The target was a cytosolic protein from Sporolactobacillaceae, and the sequence used may represent a single domain of it.

Target sequence: MGMMSKLSAFFNSHVETSERNEDETLRTHYYKTTKDKLMDGIQSLIASEERFSLLDASKERGEISVNVVRGKKGFLVITVVNVRPFKTSVDISFTVEKGMNLGYGQKMIRQFYQRLDKEYTFVGVGINEQ

The site lay mostly near the start of the target chain. It ran from a helix bearing the nonpolar side chains of Met4, Leu7, Phe10 and Phe11, through a short strand containing His14 and Glu16, into a polar loop that included Ser18, Arg20 and Glu22. The binder was a nanobody, a single antibody domain with three binding loops (CDR1, CDR2 and CDR3) on a supporting framework.

Starting binder sequence: QVQLVESGGGLVQAGGSLKVSCAASGRNVDIPVMAWFRQAPGKEREFVSGIRRSGVTIYADSVKGRFTISRDNTKNTVSLQMDSLKPEDTAVYYCAAAVRPRGSNTPEGYFDYWGQGTQVTVSS

Here is the predicted structure of the unmutated complex.
């Protein structure tokens, strides 16, 4: 495999949210609720969609692992962290199984956040503090 | 504006080891990918290694098994531990950072910001 193919796969197969993400729509979302309630709600959301197949959920680690089995197939990881009483963060990453995201993973993450924002009291996103 | 400053270059005998480091400053933005490139005299700049914020790494075949890339997201630093050095590794080593997704026909085109480089010289 040539270097350009390796780099393309490295850069374009993976998308994630983060606290200070350059893309404002991919900044970490925070909710006024508990880790356990959020994790339960996220698992219900996963179960409600045929495109998702739950692989694992660990309340101890705050992690939910999901196969995306329709559309652009891939792997979702949702990380839930209680940062202080009733302030809980959700981070999401997606890695496409084959090929490139081409915006698909970003759109999926944004849609996931939109659903959580409607179900829970949204209290903010990460921001660039510069 | 993200500024990248490399350090740790020098002269080392073949078979030896050296660690180069790069510190990022300026804009307070998460850097999804940091990387090392190198350019030997009379040659084109080539990709050496890259690392995501998550810790996932990629290596050029010529350095795999000998070089180890690492990063500290708290300090916004990336390092390259270079072991079993060969004269062919002699080059100016450049730090690079990508803060936004993009496509490119060249390895360099994936990166937004570049350091000024640090010289590594491996003698026989």
């Amino acid at each position: 495999m040539g270097m350009m193919s390796k780099l393309s796969a490295f850069f374009n197969s993976h998308v994630e949210t983060s606290e200070r993400n350059e893309d404002e729509t991919l900044r970490t979302h925070y909710y006024k609720t508990t880790k356990d309630k959020l994790m339960d709600g996220i698992q219900s959301l996963i179960a409600s969609e045929e495109r998702f197949s739950l692989l694992d959920a660990s309340k101890e680690r705050g992690e939910i692992s999901v196969n995306v089995v329709r559309g652009k197939k891939g792997f979702l990881v949702i990380t839930v962290v209680n940062v202080r009483p009733f302030k809980t963060s959700v981070d999401i990453s997606f890695t496409v199984e084959k090929g490139m995201n081409l915006g698909y993973g970003q759109k999926m993450i944004r849609q996931f956040y939109q659903r959580l924002d409607k179900e829970y009291t949204f209290v903010g996103v990460g921001i660039n503090e510069q | 504006q993200v500024q990248l400053v490399e350090s740790g270059g020098g002269l080392v005998q073949a078979g030896g080891s050296l660690k180069v480091s790069c510190a990022a400053s300026g804009r307070n933005v998460d850097i999804p990918v940091m990387a090392w490139f190198r350019q030997a005299p009379g040659k084109e700049r080539e990709f050496v290694s890259g690392i995501r914020r998550s810790g996932v790494t990629i290596y050029a075949d010529s350095v795999k098994g000998r070089f180890t890339i690492s990063r500290d997201n708290t300090k916004n630093t990336v390092s390259l531990q270079m072991d079993s050095l060969k004269p062919e590794d002699t080059a100016v080593y450049y730090c690079a950072a990508a803060v936004r997704p993009r496509g490119s026909n060249t390895p360099e085109g994936y990166f937004d910001y570049w350091g000024q480089g640090t010289q590594v010289t491996v003698s026989s």

Residues were numbered sequentially along each chain, without an antibody numbering scheme. Every structure and binding outcome described here was computed, and none was measured. Each variant was made from the best design so far, called the parent, and compared with it.

When proline 107 to alanine was introduced into the binder, predicted binding held steady. Pro107, in CDR3, had rested against Met4 and Leu7 of the target helix, whereas the smaller alanine only grazed them. Giving up this nonpolar contact had no clear cost, which suggested that it contributed little in the starting design. The parent kept its proline.

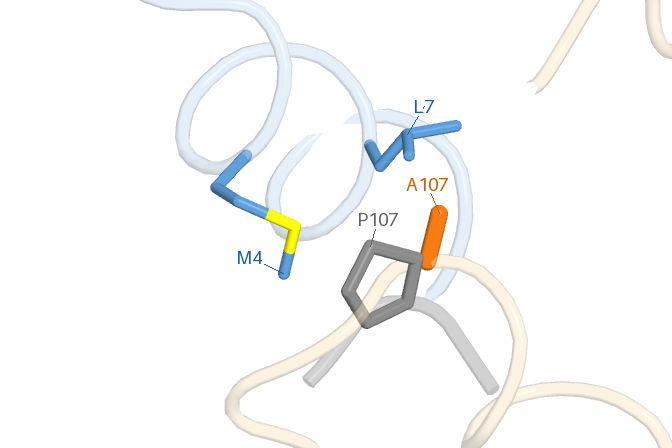
Proline 107 to alanine beside target Met4 and Leu7, with the old side chain in gray, the new one in orange and the target's residues in blue. Dashes in these pictures mark polar contacts in a single prediction; the text follows the consensus of the predictions, so the two can differ.

The valine 29 to isoleucine variant gained predicted affinity for the target. In CDR1, Val29 had packed against target Glu22. Isoleucine, one carbon larger, made only glancing contact with Glu22 and with target Arg20. Elsewhere, binder Lys64 came close to target Lys6, a pairing of like charges that would not normally help. The contacts therefore did not explain the gain. This variant became the parent.

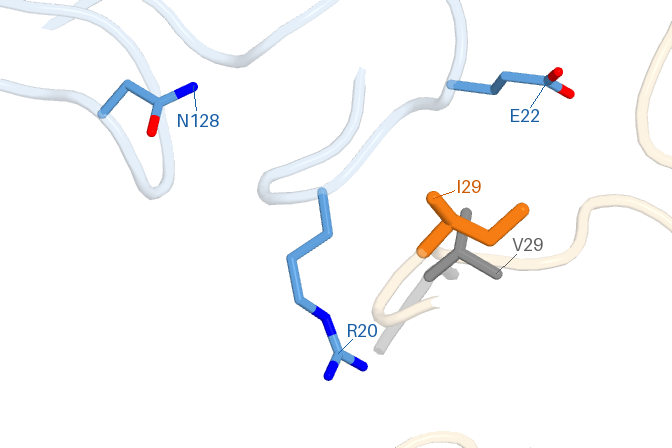
Valine 29 to isoleucine, shown with target Arg20, Glu22 and Asn128.

Tyrosine 110 to asparagine made the binder no better and no worse in predicted binding. The ring of Tyr110, in CDR3, had lain against target Leu7 and Phe11. Asparagine kept the Phe11 contact and used its amide to hydrogen-bond to target Asn12, which also bonded to the backbone of binder Gly103.

In exchange, the contact with Leu7 disappeared, binder Val33 came off target Phe10, and target Lys6 lost both its salt bridge to binder Asp61 and its proximity to binder Lys64. The new polar bonds may have roughly balanced what was lost. The substitution was not carried forward.

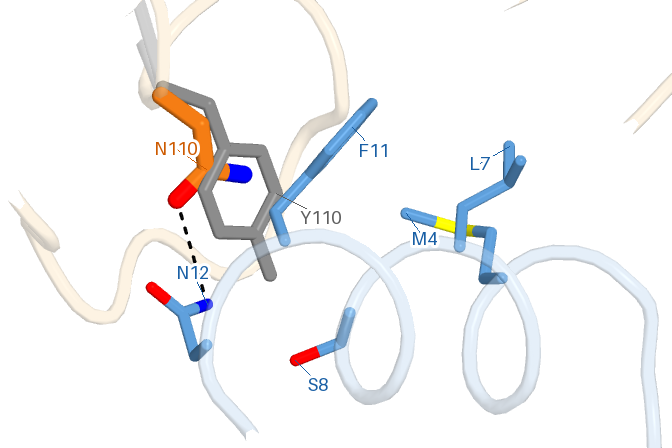
Tyrosine 110 to asparagine, shown with target Leu7, Ser8, Phe11 and Asn12.

Set against the parent, the tyrosine 110 to arginine variant was predicted to bind more weakly. Arginine still touched target Phe11, but it traded the tyrosine's Leu7 contact for packing and a hydrogen bond with target Ser8. Binder Asn28 also settled against target Arg20. In this parent, those additions apparently did not repay the exchange of an aromatic ring for a flexible, charged side chain. Tyr110 stayed.

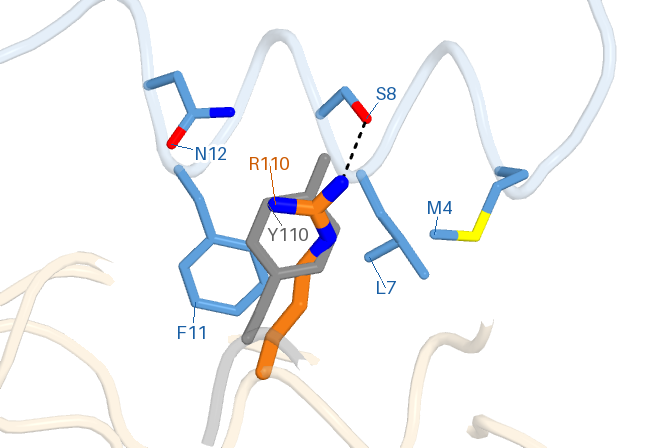
Tyrosine 110 to arginine, shown with target Leu7, Ser8, Phe11 and Asn12.

With threonine 57 to isoleucine, the binder ranked alongside the parent in predicted affinity. Thr57, in CDR2, sat at the fringe of target Phe10, and isoleucine made no more of that contact. A more hydrophobic side chain generally helps when it becomes buried, and this position seemed to offer little chance of that. The parent was unchanged.

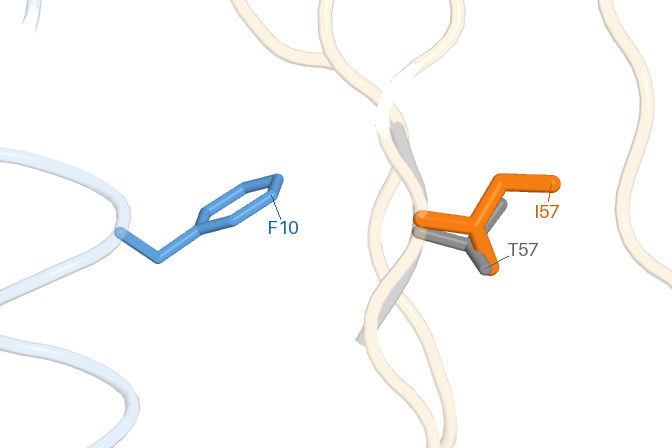
Threonine 57 to isoleucine, shown with target Phe10.

Introducing phenylalanine 111 to isoleucine gave tighter predicted binding. Both side chains at this CDR3 position packed against target Phe11, so the differences in contacts lay elsewhere. Binder Phe47, in the framework, now reached Phe11 too, the backbone of binder Arg102 hydrogen-bonded to target Asn12, and binder Asn28 leaned on target Arg20. The salt bridge from binder Asp61 to target Lys6 was lost.

One reading was that the smaller, branched side chain let the surrounding residues close in around Phe11 while keeping the patch nonpolar. The variant became the parent, now carrying Ile29 and Ile111.

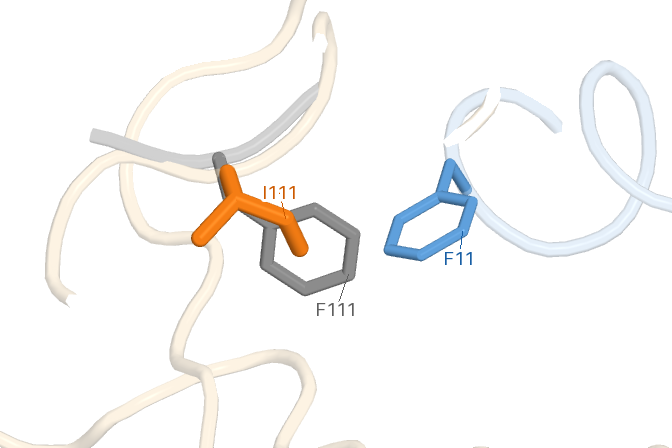
Phenylalanine 111 to isoleucine, shown with target Phe11.

The aspartate 30 to leucine variant lost a great deal of predicted affinity. Asp30, in CDR1, had been closely tied to the target's polar loop. It hydrogen-bonded to Ser18 and to the backbone of Glu19 and Arg20, packed against Ser18 and Arg20, and formed both a salt bridge and a backbone-to-backbone hydrogen bond with Arg20.

Leucine has a similar branched outline, but its side chain has no charge and cannot accept hydrogen bonds, which probably accounted for the loss. The variant could not be placed reliably on the target, so its contacts were unknown. It was dropped.

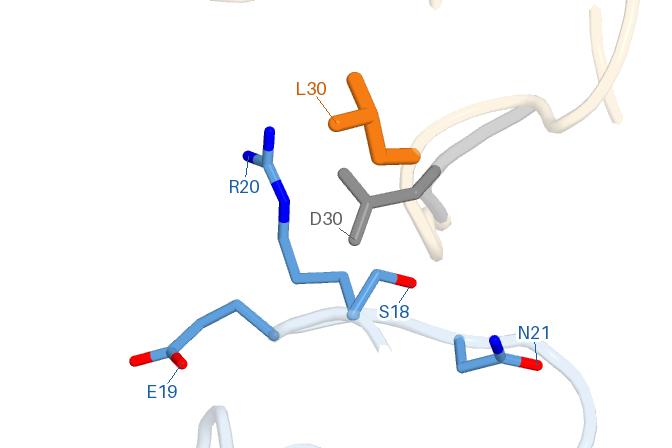
Aspartate 30 to leucine, with the variant laid onto the parent's pose beside target Ser18, Glu19, Arg20 and Asn21.

Tyrosine 110 to arginine, now made in the parent carrying Ile111, left predicted binding about the same. In this parent the tyrosine had rested on target Ser8 and Phe11. Arginine packed against Phe11 and hydrogen-bonded to its backbone. Around it, binder Pro107 gained contact with Phe11 as binder Ala98 lost it, and the backbone bond to target Asn12 passed from binder Arg102 to Ser104. Binder Arg52 lost a hydrogen bond to target Ser13.

These exchanges appeared to cancel. The same substitution had been harmful next to Phe111, a sign that its effect depended on the neighbouring residue. It was not kept.

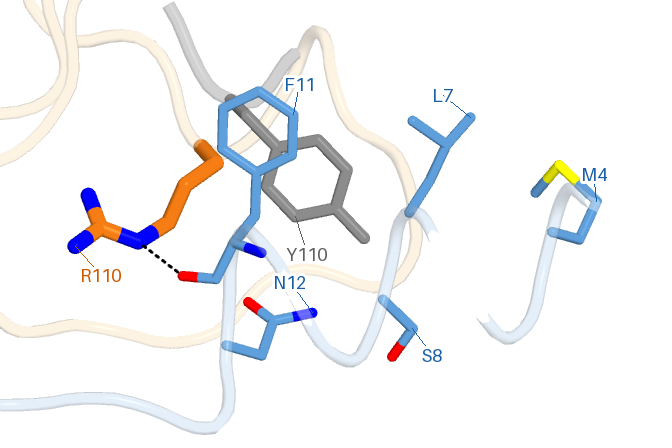
Tyrosine 110 to arginine in the Ile111 parent, shown with target Leu7, Ser8, Phe11 and Asn12.

Compared with that same parent, the tyrosine 110 to asparagine variant was predicted to bind far more tightly. Asn110 gave up the tyrosine's contact with target Ser8, stayed against Phe11 and hydrogen-bonded to Asn12. The backbones of binder Gly103 and Ser104 also bonded to target Asn12, replacing the bond from Arg102. In CDR1, Arg27 and Asn28 stopped packing against target Glu22 and Arg20, respectively.

The short amide seemed to let CDR3 gather around Asn12 in a hydrogen-bond network. The substitution had been neutral earlier, and the only sequence difference between the two parents was at position 111, so its predicted benefit depended on having replaced Phe111 with isoleucine. The variant became the parent, carrying Ile29, Asn110 and Ile111.

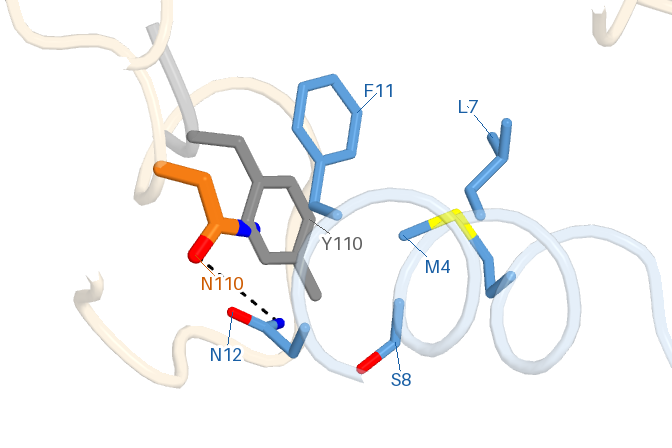
Tyrosine 110 to asparagine in the Ile111 parent, shown with target Leu7, Ser8, Phe11 and Asn12.

With arginine 52 to phenylalanine, the binder ranked far below the parent in predicted affinity. Arg52, in CDR2, had done two jobs, lying against target Phe10 and His14 while hydrogen-bonding to the Phe10 backbone and to target Ser13. Phenylalanine preserved the packing but could make neither bond, and a new contact between binder Pro107 and target Phe11 did not compensate. Despite the aromatic surroundings, the polar tip of the arginine appeared to matter greatly. Arg52 was retained.

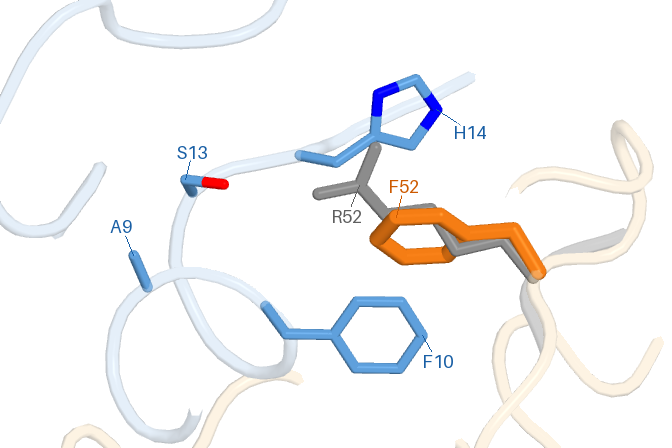
Arginine 52 to phenylalanine, shown with target Ala9, Phe10, Ser13 and His14.

When arginine 53 to histidine was introduced, modelled binding loosened. Arg53, also in CDR2, had formed a salt bridge with Glu16 on the target strand. Histidine still packed against Glu16 and hydrogen-bonded to it, and binder Arg27 gained packing with target Glu22. Histidine is shorter than arginine and mostly uncharged at neutral pH, however, so the likely cost was the loss of the charge pair. The parent stood.

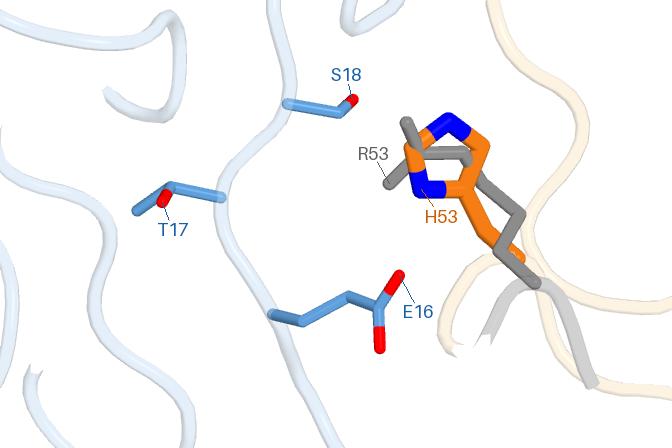
Arginine 53 to histidine, shown with target Glu16, Thr17 and Ser18.

The arginine 52 to tyrosine variant suffered a large loss of predicted affinity. Tyrosine reproduced more of the arginine's role than phenylalanine had, keeping the hydrogen bond to the target Phe10 backbone as well as the packing with Phe10 and His14. It missed target Ser13, though, and the binder also lost the salt bridge from Arg53 to target Glu16 and the contact from Val99 to target Glu22. A new bond from the binder's Ser104 backbone to target Ser8 was not enough.

Both aromatic replacements lacked the Ser13 bond, the positive charge and the flexibility of arginine, and any of these could have been decisive. The variant was set aside.

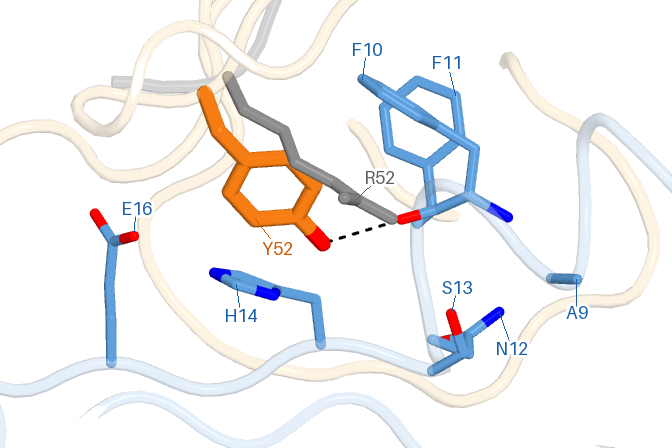
Arginine 52 to tyrosine, shown with target Phe10, Ser13, His14, Glu16 and their neighbours.

Aspartate 30 to serine made the binder's predicted hold on the target much worse. The serine hydroxyl kept a hydrogen bond to target Ser18, but the packing and all the bonds to the backbone of Glu19 and Arg20 were gone. Binder Asn28 picked up contact with target Arg20, while binder Val99 left target Glu22 and the binder's Arg27 came near the like-charged Arg27 of the target.

Together with the leucine result, this suggested that neither similar shape nor polarity alone was sufficient. The loop appeared to need a carboxylate able to engage several hydrogen-bond donors at once. Asp30 remained.

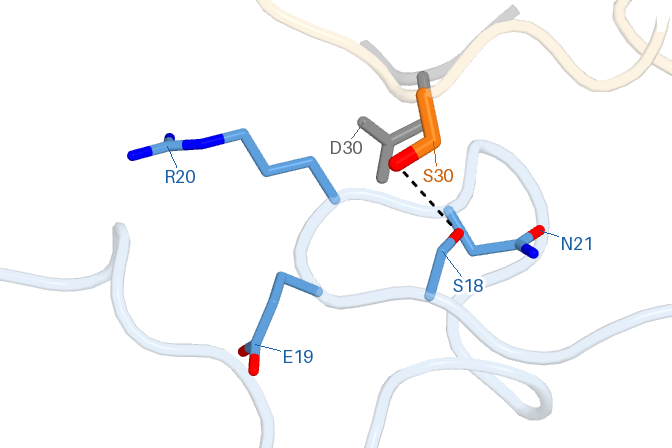
Aspartate 30 to serine, shown with target Ser18, Glu19, Arg20 and Asn21.

The asparagine 28 to histidine variant and the parent were predicted to bind about equally. In this parent, Asn28 of CDR1 only brushed target Arg20, and histidine did the same. Although close in sequence to Asp30, the position seemed peripheral enough to accept a larger polar side chain without consequence. The substitution was not adopted.

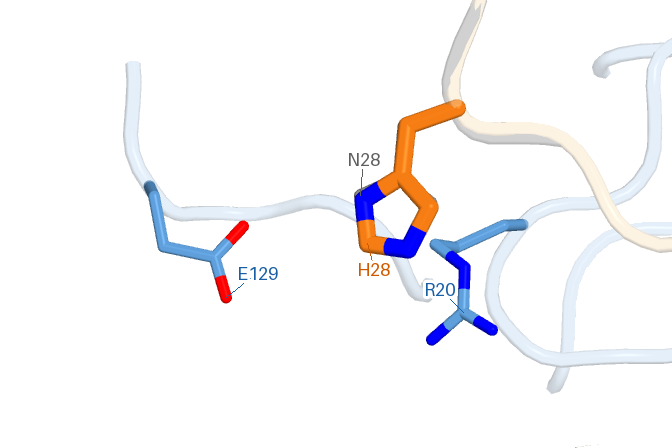
Asparagine 28 to histidine, shown with target Arg20 and Glu129.

With isoleucine 111 to leucine, the binder fell below the parent in predicted affinity. Leucine still met target Phe11, but binder Ala98 lost its contact with that ring, while binder Asn28 gained one with target Arg20. The two side chains are isomers that differ in where they branch, so the result pointed to shape. Isoleucine apparently suited the cluster around Phe11 better than either leucine or the original phenylalanine, and it was kept.

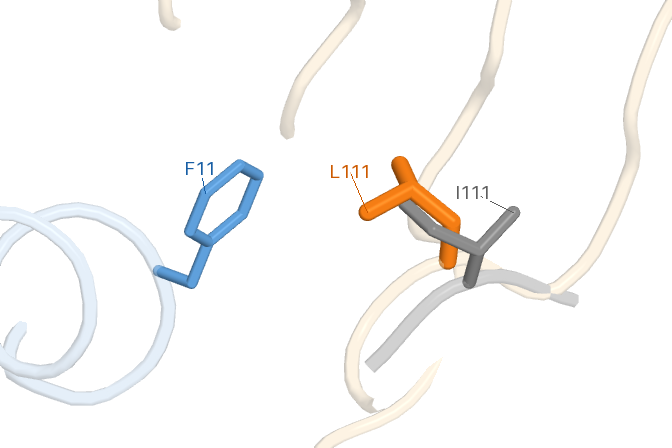
Isoleucine 111 to leucine, shown with target Phe11.

Introducing glycine 50 to tryptophan gave far looser predicted binding. Gly50, in CDR2, had been just within reach of target Phe10. No dependable arrangement of the complex emerged for the variant, so new contacts could not be assigned. A plausible cause was crowding, with the bulky indole taking up space needed by the target helix or by adjacent binder side chains. The glycine stayed.

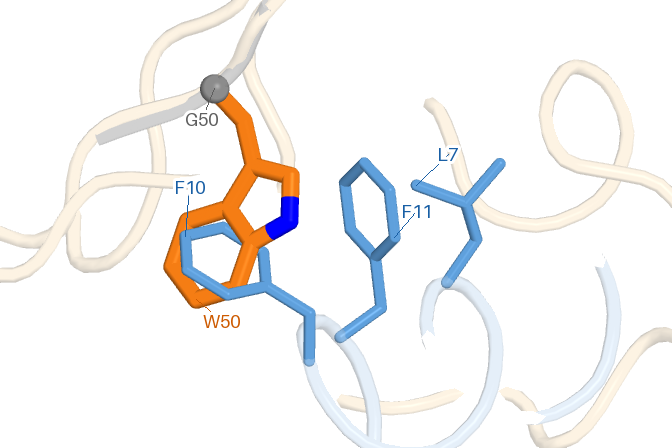
Glycine 50 to tryptophan, with the variant laid onto the parent's pose beside target Leu7, Phe10 and Phe11.

The proline 107 to leucine variant lost predicted affinity for the target. Leucine maintained the proline's contacts with target Met4 and Leu7 and added one with Phe11, so contacts alone did not account for the decline. Alanine had been tolerated here, albeit in the starting design, which argued against a simple need for proline's rigidity. The extra bulk may instead have fitted poorly between CDR3 and the helix. The substitution was not carried forward.

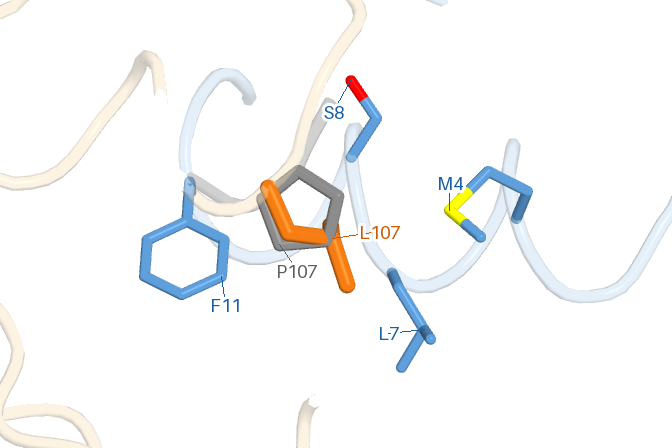
Proline 107 to leucine, shown with target Met4, Leu7, Ser8 and Phe11.

The best design overall carried valine 29 to isoleucine, tyrosine 110 to asparagine and phenylalanine 111 to isoleucine. It was predicted to bind far better than the starting nanobody, and its interface was modelled with confidence.

Final binder sequence: QVQLVESGGGLVQAGGSLKVSCAASGRNIDIPVMAWFRQAPGKEREFVSGIRRSGVTIYADSVKGRFTISRDNTKNTVSLQMDSLKPEDTAVYYCAAAVRPRGSNTPEGNIDYWGQGTQVTVSS

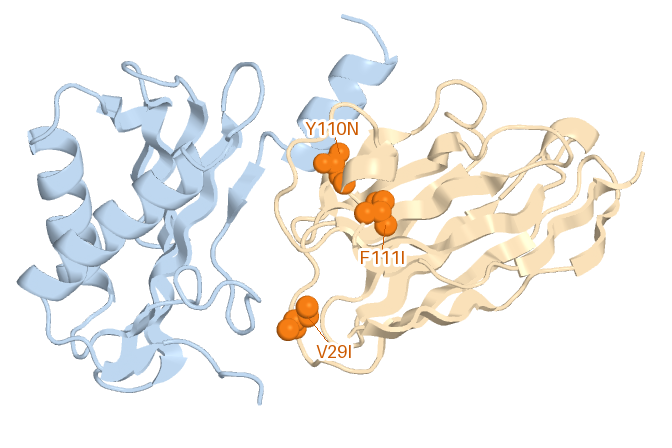
The whole final complex, with the target in pale blue, the binder in pale orange and the side chains that differ from the start as orange spheres.

Taken together, the predictions favored a binder that covered the target helix with well-fitted nonpolar side chains and met the adjoining residues with specific polar groups. Binder Val33, Phe47, Ile58, Ala98, Pro107 and Ile111 covered the patch formed by target Met4, Leu7, Phe10 and Phe11, although the first four were never varied. Isoleucine was the preferred residue among those tried at 111. With it in place, asparagine was strongly favored at 110, where it joined the backbones of Gly103 and Ser104 in holding target Asn12.

On the polar side, the predictions favored aspartate at binder position 30 for the target loop from Ser18 to Arg20, arginine at 52 for the target's Phe10 backbone and Ser13, and arginine at 53 for target Glu16. Binder Arg27 and Arg100 formed salt bridges with target Glu22, but their importance was untested. Isoleucine was preferred to valine at 29 for no evident structural reason, and the substitutions tried at 28 and 57 made little difference. The changes to avoid were removing the carboxylate at 30, putting aromatic rings at 52, giving up the charge at 53, swapping to leucine at 111, and adding bulk at 50 or 107. Positions 110 and 111 were best judged as a pair, since the predicted value of a side chain at 110 changed with its neighbour.